The target was ubiquitin-related modifier 1 homolog from Caenorhabditis elegans.

Target sequence: MSTIPVTIDFSGGAEFLVKAKAQKVQIPADSTLRDVLKFVRDNLVTDVHRINMLLNDDASEVAHGVITLINDTDTGLLLEYDTVIEAGDTITFVSTLHGG

Starting nanobody, numbered sequentially along the chain: EVQLVESGGGLVQPGGSLRLSCAASGFKFDPYVDSWVRQAPGKGLEWVATIISSNGATYYVDSVKGRFTISRDNAKKSLYLQMNSLRAEDTAVYYCARREIGDDGGPPPSESYHRGQGTLVTVSS

The two are predicted to dock like this:
Amino acid sequence: MSTIPVTIDFSGGAEFLVKAKAQKVQIPADSTLRDVLKFVRDNLVTDVHRINMLLNDDASEVAHGVITLINDTDTGLLLEYDTVIEAGDTITFVSTLHGG
Amino acid sequence: EVQLVESGGGLVQPGGSLRLSCAASGFKFDPYVDSWVRQAPGKGLEWVATIISSNGATYYVDSVKGRFTISRDNAKKSLYLQMNSLRAEDTAVYYCARREIGDDGGPPPSESYHRGQGTLVTVSS
Repeated sequence: MSTIPVTIDFSGGAEFLVKAKAQKVQIPADSTLRDVLKFVRDNLVTDVHRINMLLNDDASEVAHGVITLINDTDTGLLLEYDTVIEAGDTITFVSTLHGG
Repeated sequence: EVQLVESGGGLVQPGGSLRLSCAASGFKFDPYVDSWVRQAPGKGLEWVATIISSNGATYYVDSVKGRFTISRDNAKKSLYLQMNSLRAEDTAVYYCARREIGDDGGPPPSESYHRGQGTLVTVSS
């Protein structure tokens, strides 16, 4: 299966839950935003005890107060977790609630 | 009842400027995320700019970076979009939108998004 390059970025306090604020990664071609959530859970989160500040239990949705952007465009209005990610996309997770 | 009411649209020449306003009323939950979205004739919705109430962080679609500025006035309960160096491709109906978050017991996701009725911006010679 081929892979595509993307950048995954974290802001608003979410960066403290992961290995680095911004990471260039390879994900399977035809991955959806929901697949990126699972990739983040499985590969990028370092603070597993606070993972629910970023993702729900099965990584099917972001946690309360987290928004997702694709190329700085908010994805939440249309609930488009099934949006297919393209090579070169930047996916940003922003916490709107200051993490404690 | 919550309301978002946009104003400030109009006809402007390329290279011109407009300032859009959005008056918000009836909202209960804090923090929230405010955005401008637009719909060009015959096209789908495009997210333009976002501002986060809790920290003021702003985000812009690439095509407007350096030309548009999103801002808020908390005292006036208003959201603004300053649009400079306007181009014909900026022609659209512009909507403000709010996602209520709430620190403690905010609305469920299906009830957290609200959008106004829009204001038309036409950029034409």

All structures and effects on binding here were computational predictions, not measurements.

## Variant 1: P109H

Binder P109, in CDR3, had no consistent contact with the target. P109H ranked slightly better and became the running best. The histidine found no steady partner either, leaving the gain without a direct explanation. Elsewhere, binder I101 reached target I67, binder Y113 replaced W47 against target D74, and binder K65 lost its salt bridge to target D72.

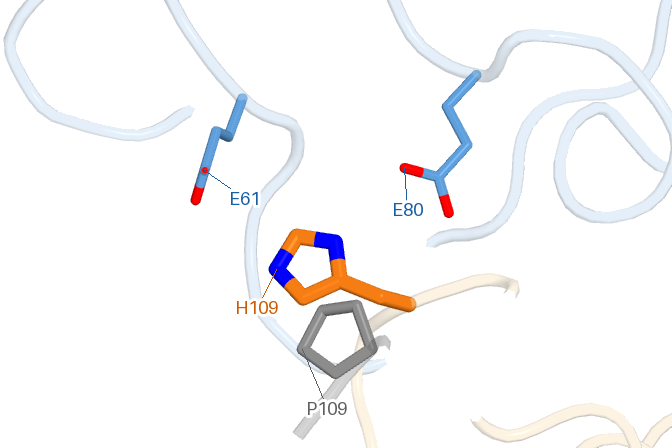
P109H near target E61 and E80, with the old side chain gray, the new one orange and target residues blue. Here and below, any dashes link polar atoms that lie close in one sampled model; some don't hold up in repeat predictions, and the text doesn't count them.

## Variant 2: A57L+G105P

Neither binder A57 in CDR2 nor G105 in CDR3 had a steady target contact. A57L+G105P was predicted to strengthen binding and was carried forward. L57 brushed target S11, G12 and V94, P105 rested against target H64, and binder N55 gained a hydrogen bond to the target S95 backbone. Added nonpolar contact at either position could have helped.

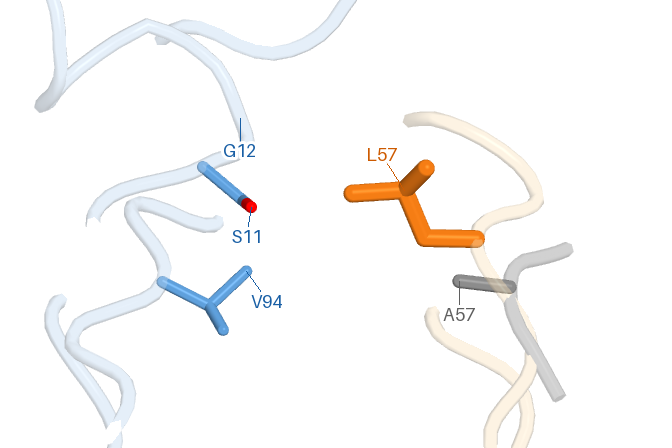
A57L with target S11, G12 and V94.

## Variant 3: F29D+P105G+H109P

Binder F29 in CDR1 had no regular target partner, while P105 lay against target H64 and H109 grazed it. F29D+P105G+H109P ranked far worse and was dropped. No reliable pose emerged, so contacts could not explain the loss. A phenylalanine at 29 often supports CDR1 from inside the fold, where a charge could be disruptive, but that edit was not isolated.

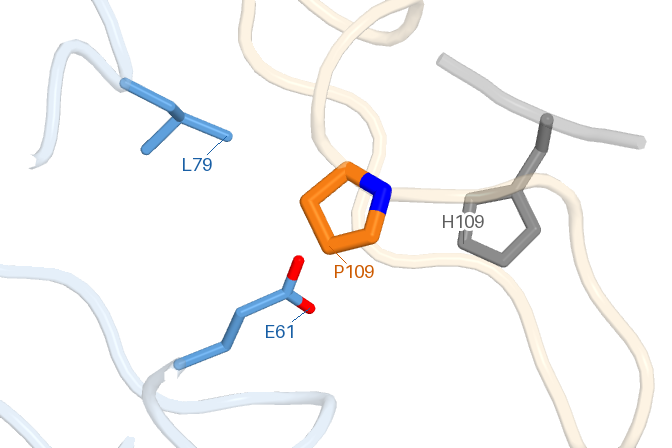
H109P with target E61 and L79, the old binder overlaid on the new pose.

## Variant 4: V33S+D104H

Binder V33 sat against target I67, and D104 lightly touched target H64. V33S+D104H was predicted to destabilize the complex and was not kept. S33 retained only faint contact with I67, although H104 made a backbone hydrogen bond to H64. A small polar serine probably covered the hydrophobic isoleucine poorly, though the histidine may also have contributed.

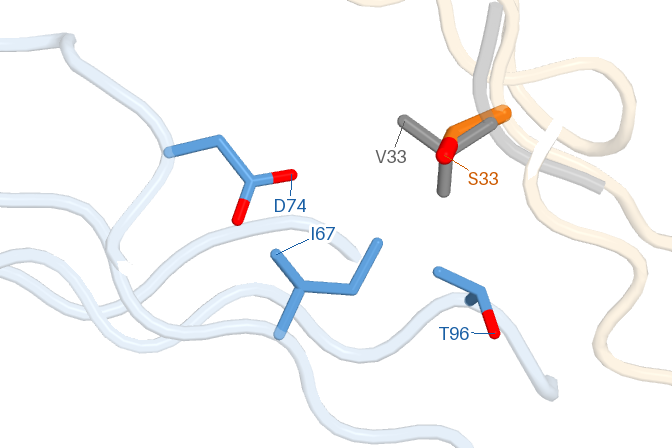
V33S with target I67, D74 and T96.

## Variant 5: P31I+G106R+E111Y

Binder P31 rested on target T96 and L97, whereas G106 and E111 had no steady partners. P31I+G106R+E111Y ranked far better and became the running best. I31 touched the same pair lightly, Y111 grazed target E80, and R106 made no lasting contact. Binder W47 and Y113 gained contacts with target D72 and L77, respectively. Removing an acid and adding a base may have suited this acidic surface, but no single edit could be credited.

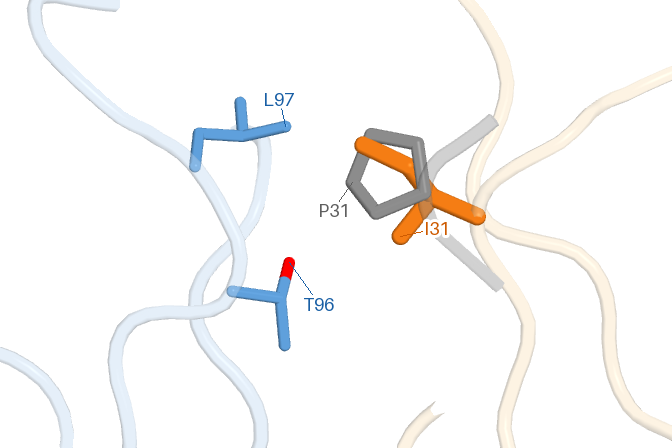
P31I with target T96 and L97.

## Variant 6: L57S

Binder L57 made light contact with target S11, G12 and V94. L57S was predicted to weaken binding, so leucine stayed. Serine lost those contacts, binder I52 came away from target V94 and T96, and binder N55 lost its hydrogen bond to target S95. The leucine's bulk seemed to help seat the surrounding CDR2 loop.

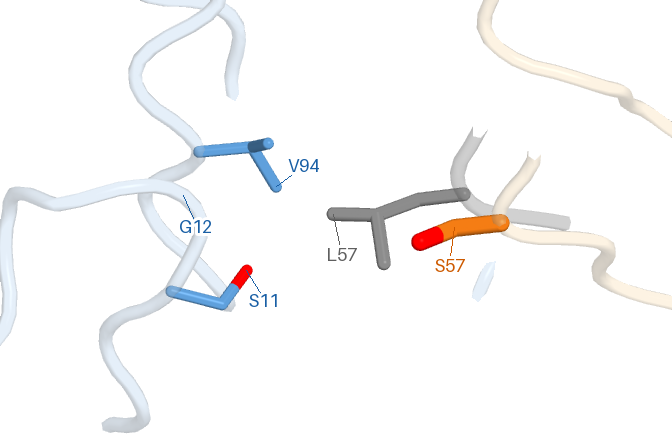
L57S with target S11, G12 and V94.

## Variant 7: I31T

Binder I31 skimmed target T96 and L97. I31T ranked worse and was discarded. Threonine kept only the light T96 contact, and binder V37 lost contact with target L77. Both side chains branch near the backbone, so isoleucine's greater nonpolar reach toward L97 was the likely difference.

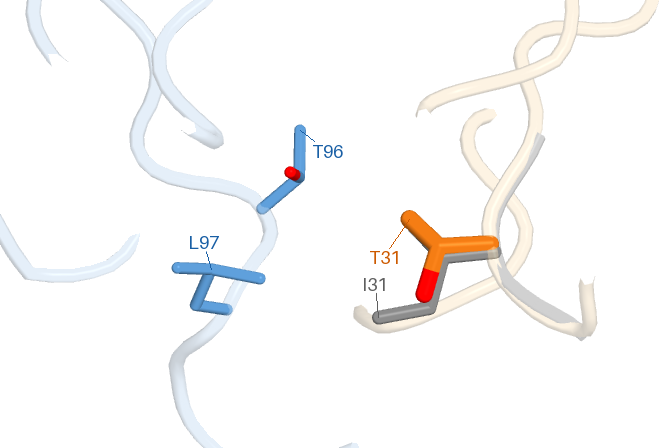
I31T with target T96 and L97.

## Variant 8: P107A

Binder P107 just reached target E61. P107A was predicted to destabilize the complex, and proline was retained. Alanine had no steady target contact, and binder V37 again left target L77. A change in loop shape, dependent on the neighbouring residues, was plausible, as the faint lost contact explained little.

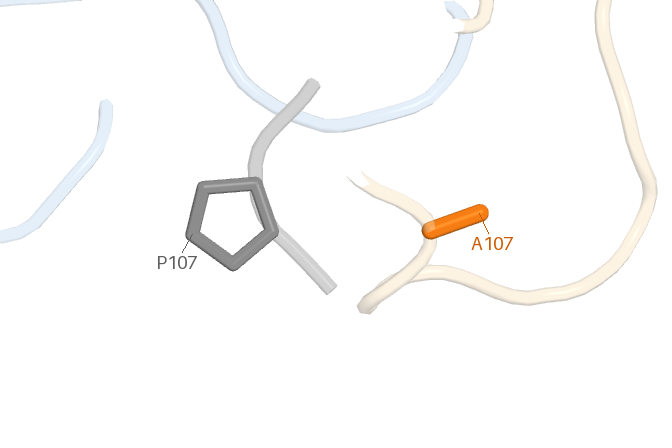
P107A, with the old binder overlaid and no target residue close enough to draw.

## Variant 9: R106T

Binder R106 had no consistent target partner. R106T ranked about the same, leaving the running best in place. Threonine also made no steady contact, although binder S110 and Y111 gained hydrogen bonds to target E80 and L78, respectively. The arginine's charge therefore appeared dispensable in this design.

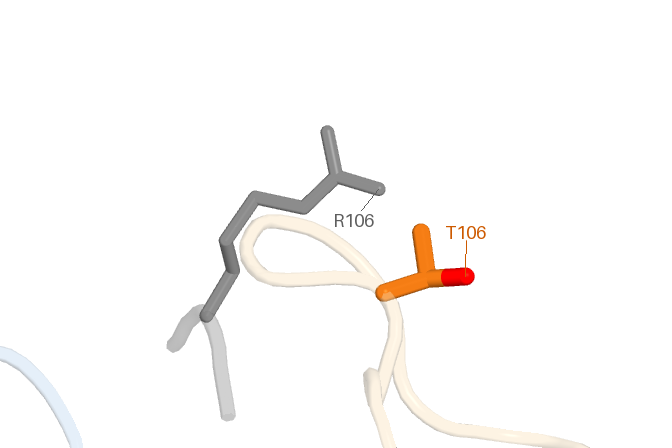
R106T, with the old binder overlaid and no target residue within drawing range.

## Variant 10: D103T

Binder D103 lay at the edge of target H64. D103T left predicted binding essentially unchanged and was not adopted. Threonine touched H64 just as lightly, suggesting that no acid was needed here. Closer contact between binder I31 and target T96 and L97 brought no net benefit.

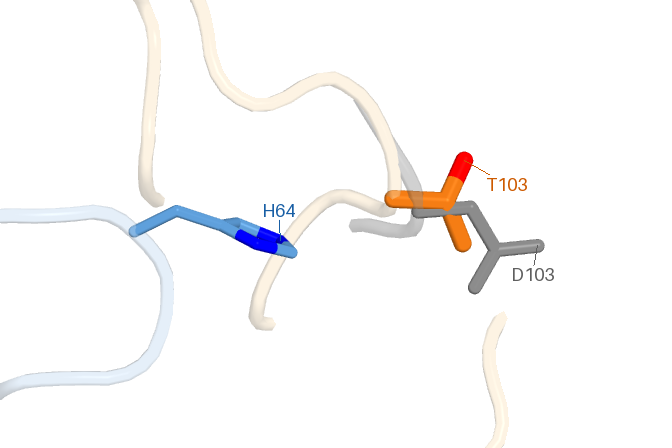
D103T with target H64.

## Variant 11: S110R

Binder S110 made no lasting target contact. With S110R the ranking hardly moved, and serine stayed. Arginine found no partner either, which probably explained the tolerance despite new contacts elsewhere with target E61, G99 and G100. Extra positive charge alone seemed to offer nothing here.

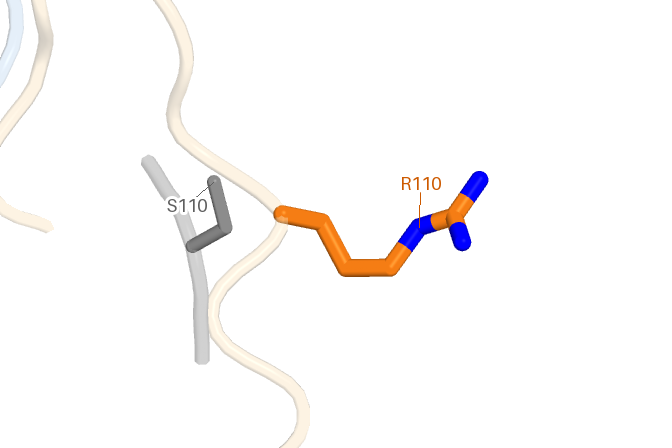
S110R, with the old binder overlaid and no target residue near enough to show.

## Variant 12: P107A+P108S

Binder P107 and P108 both grazed target E61. P107A+P108S ranked about level with the running best and was not kept. A107 lost its contact, S108 still brushed E61, and binder K65 regained its salt bridge to target D72. Since P107A alone had ranked worse, the serine may have compensated by letting the loop settle differently.

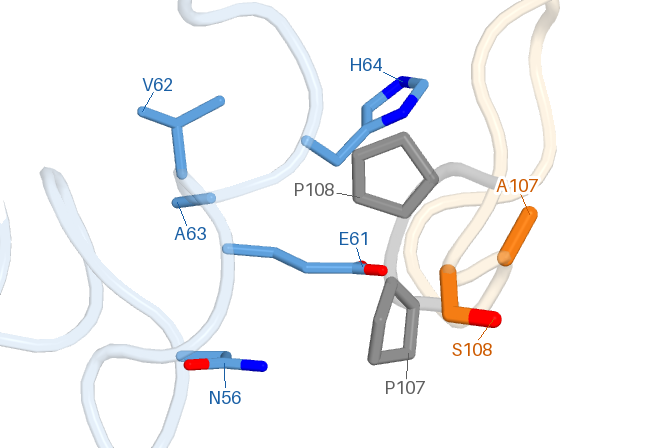
P107A+P108S with target N56, E61, V62, A63 and H64.

## Variant 13: L57A+D103S+R106G

Binder L57 brushed target S11, G12 and V94, D103 grazed target H64, and R106 had no steady partner. L57A+D103S+R106G was predicted to weaken binding greatly and was rejected. The binder took a different pose, with none of the new residues in regular target contact. Losing leucine was a likely contributor, given L57S, although the CDR3 edits could have added to the cost.

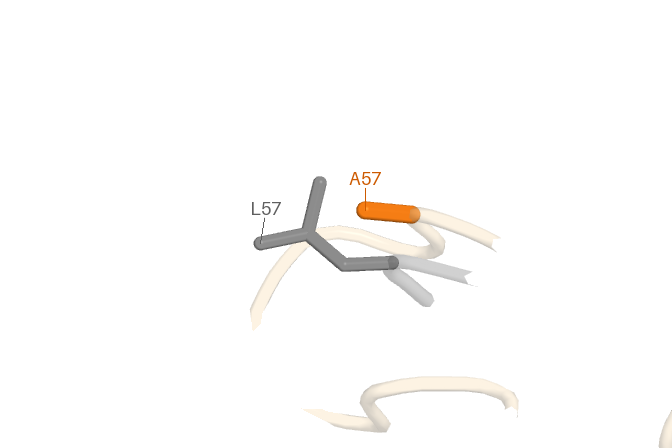
L57A, with the old binder overlaid and no target residue close enough to draw.

## Variant 14: P105G

Binder P105 now touched target H64 only lightly. P105G ranked slightly better and became the running best. Glycine kept that light touch, while binder I31 settled onto target T96 and L97 and binder I101 met target G65. A freer backbone may have eased the fit. The result also pointed toward A57L as the useful half of variant 2, although the surrounding sequence had since changed.

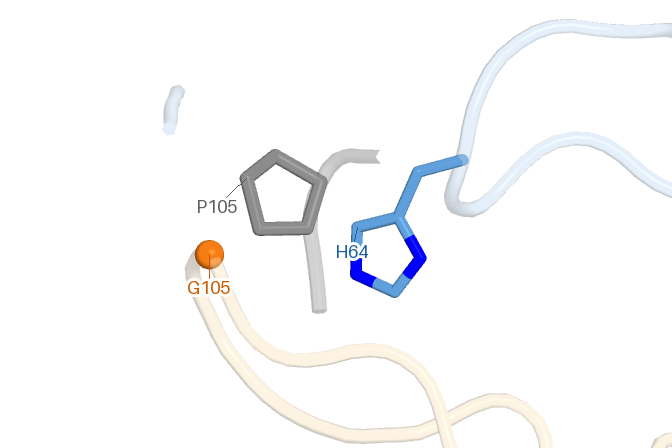
P105G with target H64, the old binder overlaid on the new pose.

## Variant 15: S54I

Binder S54 in CDR2 formed a hydrogen bond to the backbone of target T96. S54I was predicted to destabilize the complex and was dropped. Isoleucine lay against T96 without that bond, and binder I31, I52 and I101 lost contacts with target L97, T96 and G65, respectively. Nonpolar bulk was apparently a poor substitute for the hydroxyl.

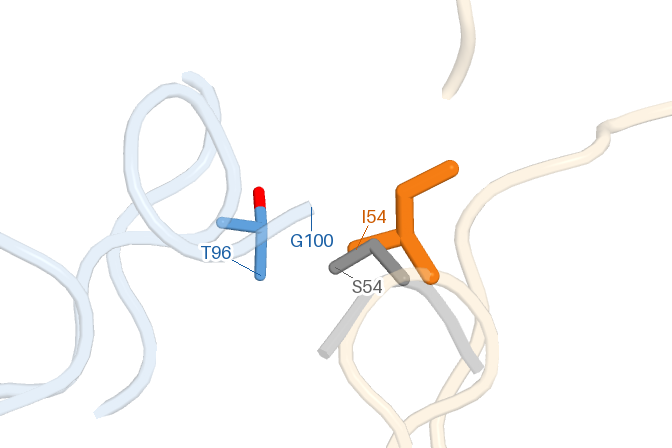
S54I with target T96 and G100.

## Variant 16: S54T

S54T replaced the same binder serine, the hydrogen-bond partner of the target T96 backbone. Predicted binding was about unchanged, and serine remained. Threonine preserved the bond, although binder I31 lost its close contact with target L97. Together with S54I, this suggested that a small hydroxyl-bearing side chain was what mattered.

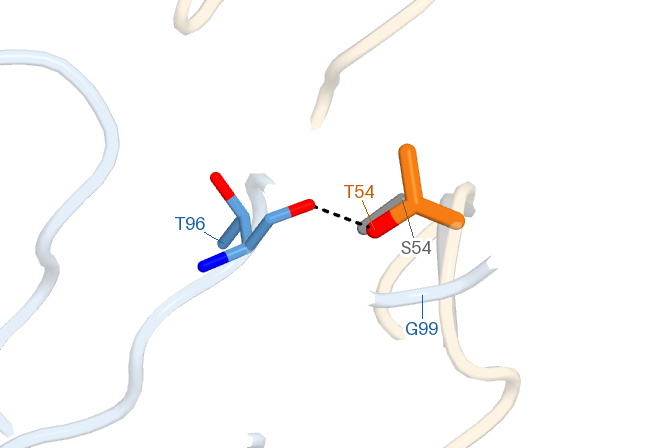
S54T with target T96 and G99.

## Variant 17: D103S

In the running best, binder D103 made a backbone hydrogen bond to target H64. D103S ranked about the same and was not carried forward. Serine had no steady contact, but binder Y111 gained a hydrogen bond to H64. That exchange of partners may have offset the loss.

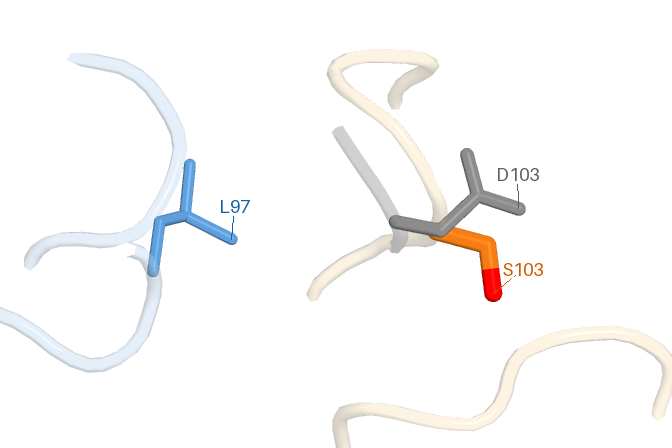
D103S with target L97.

## Variant 18: S35T+D104T

Binder S35 lightly touched target L77, and D104 skimmed target L97 and H98. S35T+D104T was predicted to destabilize the complex severely and was discarded. Binder T104 and G102 made backbone hydrogen bonds to target H64, but binder I31 and I52 came off target T96, and binder I101 off target I67. The lost packing probably outweighed the new bonds, though neither edit was tested alone.

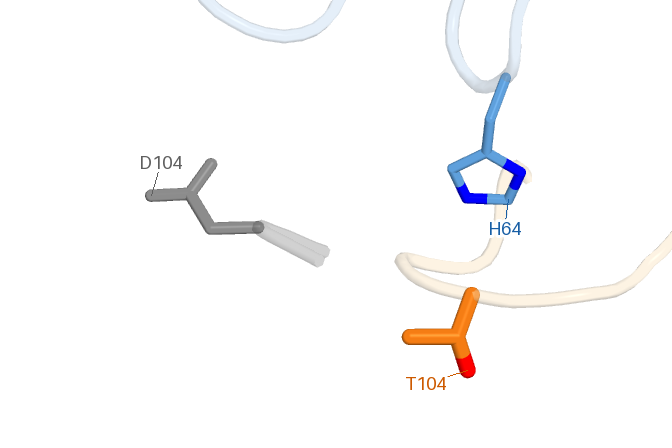
D104T with target H64, the old binder overlaid on the new pose.

## Variant 19: L57S+R106G+Y111E

Binder L57 grazed target S11, G12 and V94, while R106 and Y111 both just reached target H64. L57S+R106G+Y111E ranked far worse, and the running best stood. None of the replacements held a steady contact, and binder I52 left target T96, despite new contacts between binder D104 and target H98. The loss exceeded that of L57S in variant 6, suggesting an added cost from glycine, glutamate or both.

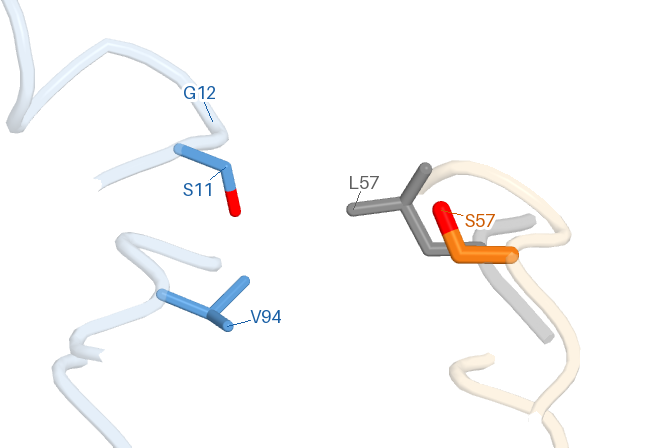
L57S with target S11, G12 and V94.

## The best design and what the predictions favored

Variant 14 was the best overall, ranking far better than the start with a confidently predicted interface. It carried P31I+A57L+G106R+P109H+E111Y, with position 105 back at glycine.

Final sequence: EVQLVESGGGLVQPGGSLRLSCAASGFKFDIYVDSWVRQAPGKGLEWVATIISSNGLTYYVDSVKGRFTISRDNAKKSLYLQMNSLRAEDTAVYYCARREIGDDGRPPHSYSYHRGQGTLVTVSS

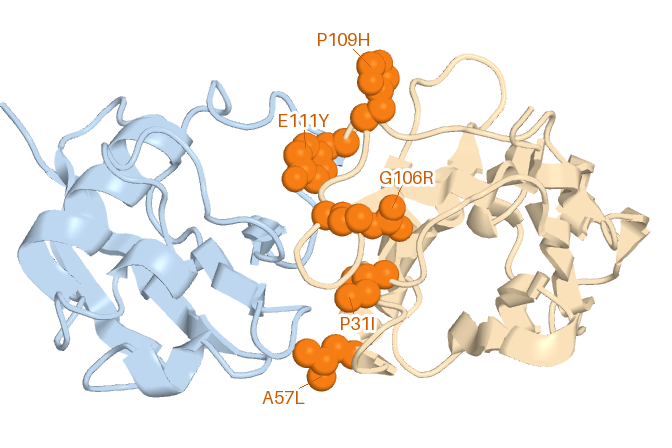
The final complex, with the target pale blue, the binder pale orange and side chains that differ from the start as orange spheres.

The predictions favored broad nonpolar coverage of the target. Binder V33, I52 and I101 gathered around target I67, with I52 also covering target V94 and T96, and binder I31 lay on target T96 and L97. Binder V37, W47 and Y113 surrounded target L77, while binder Y59 covered target L69 and D72. Target D74 took a salt bridge from binder R99 and a hydrogen bond from binder Y113. Most of these binder positions were never edited, so their importance was inferred from modelled contacts alone.

Single edits gave the clearest preferences in the binder: isoleucine over threonine at 31, leucine over serine at 57, and serine or threonine at 54 to bond with the target T96 backbone. Near target H64, the predictions slightly favored binder G105 and H109, and favored P107 unless position 108 changed too. Binder positions 103, 106 and 110 tolerated the polar replacements tried singly.

The predictions argued against smaller polar side chains at binder 31 and 57, and against nonpolar bulk at 54. F29D, V33S, S35T, R106G, Y111E and both replacements of D104 appeared only in losing combinations and remained suspect individually. New hydrogen bonds to target H64 did not rescue variants that gave up packing around target I67 or T96.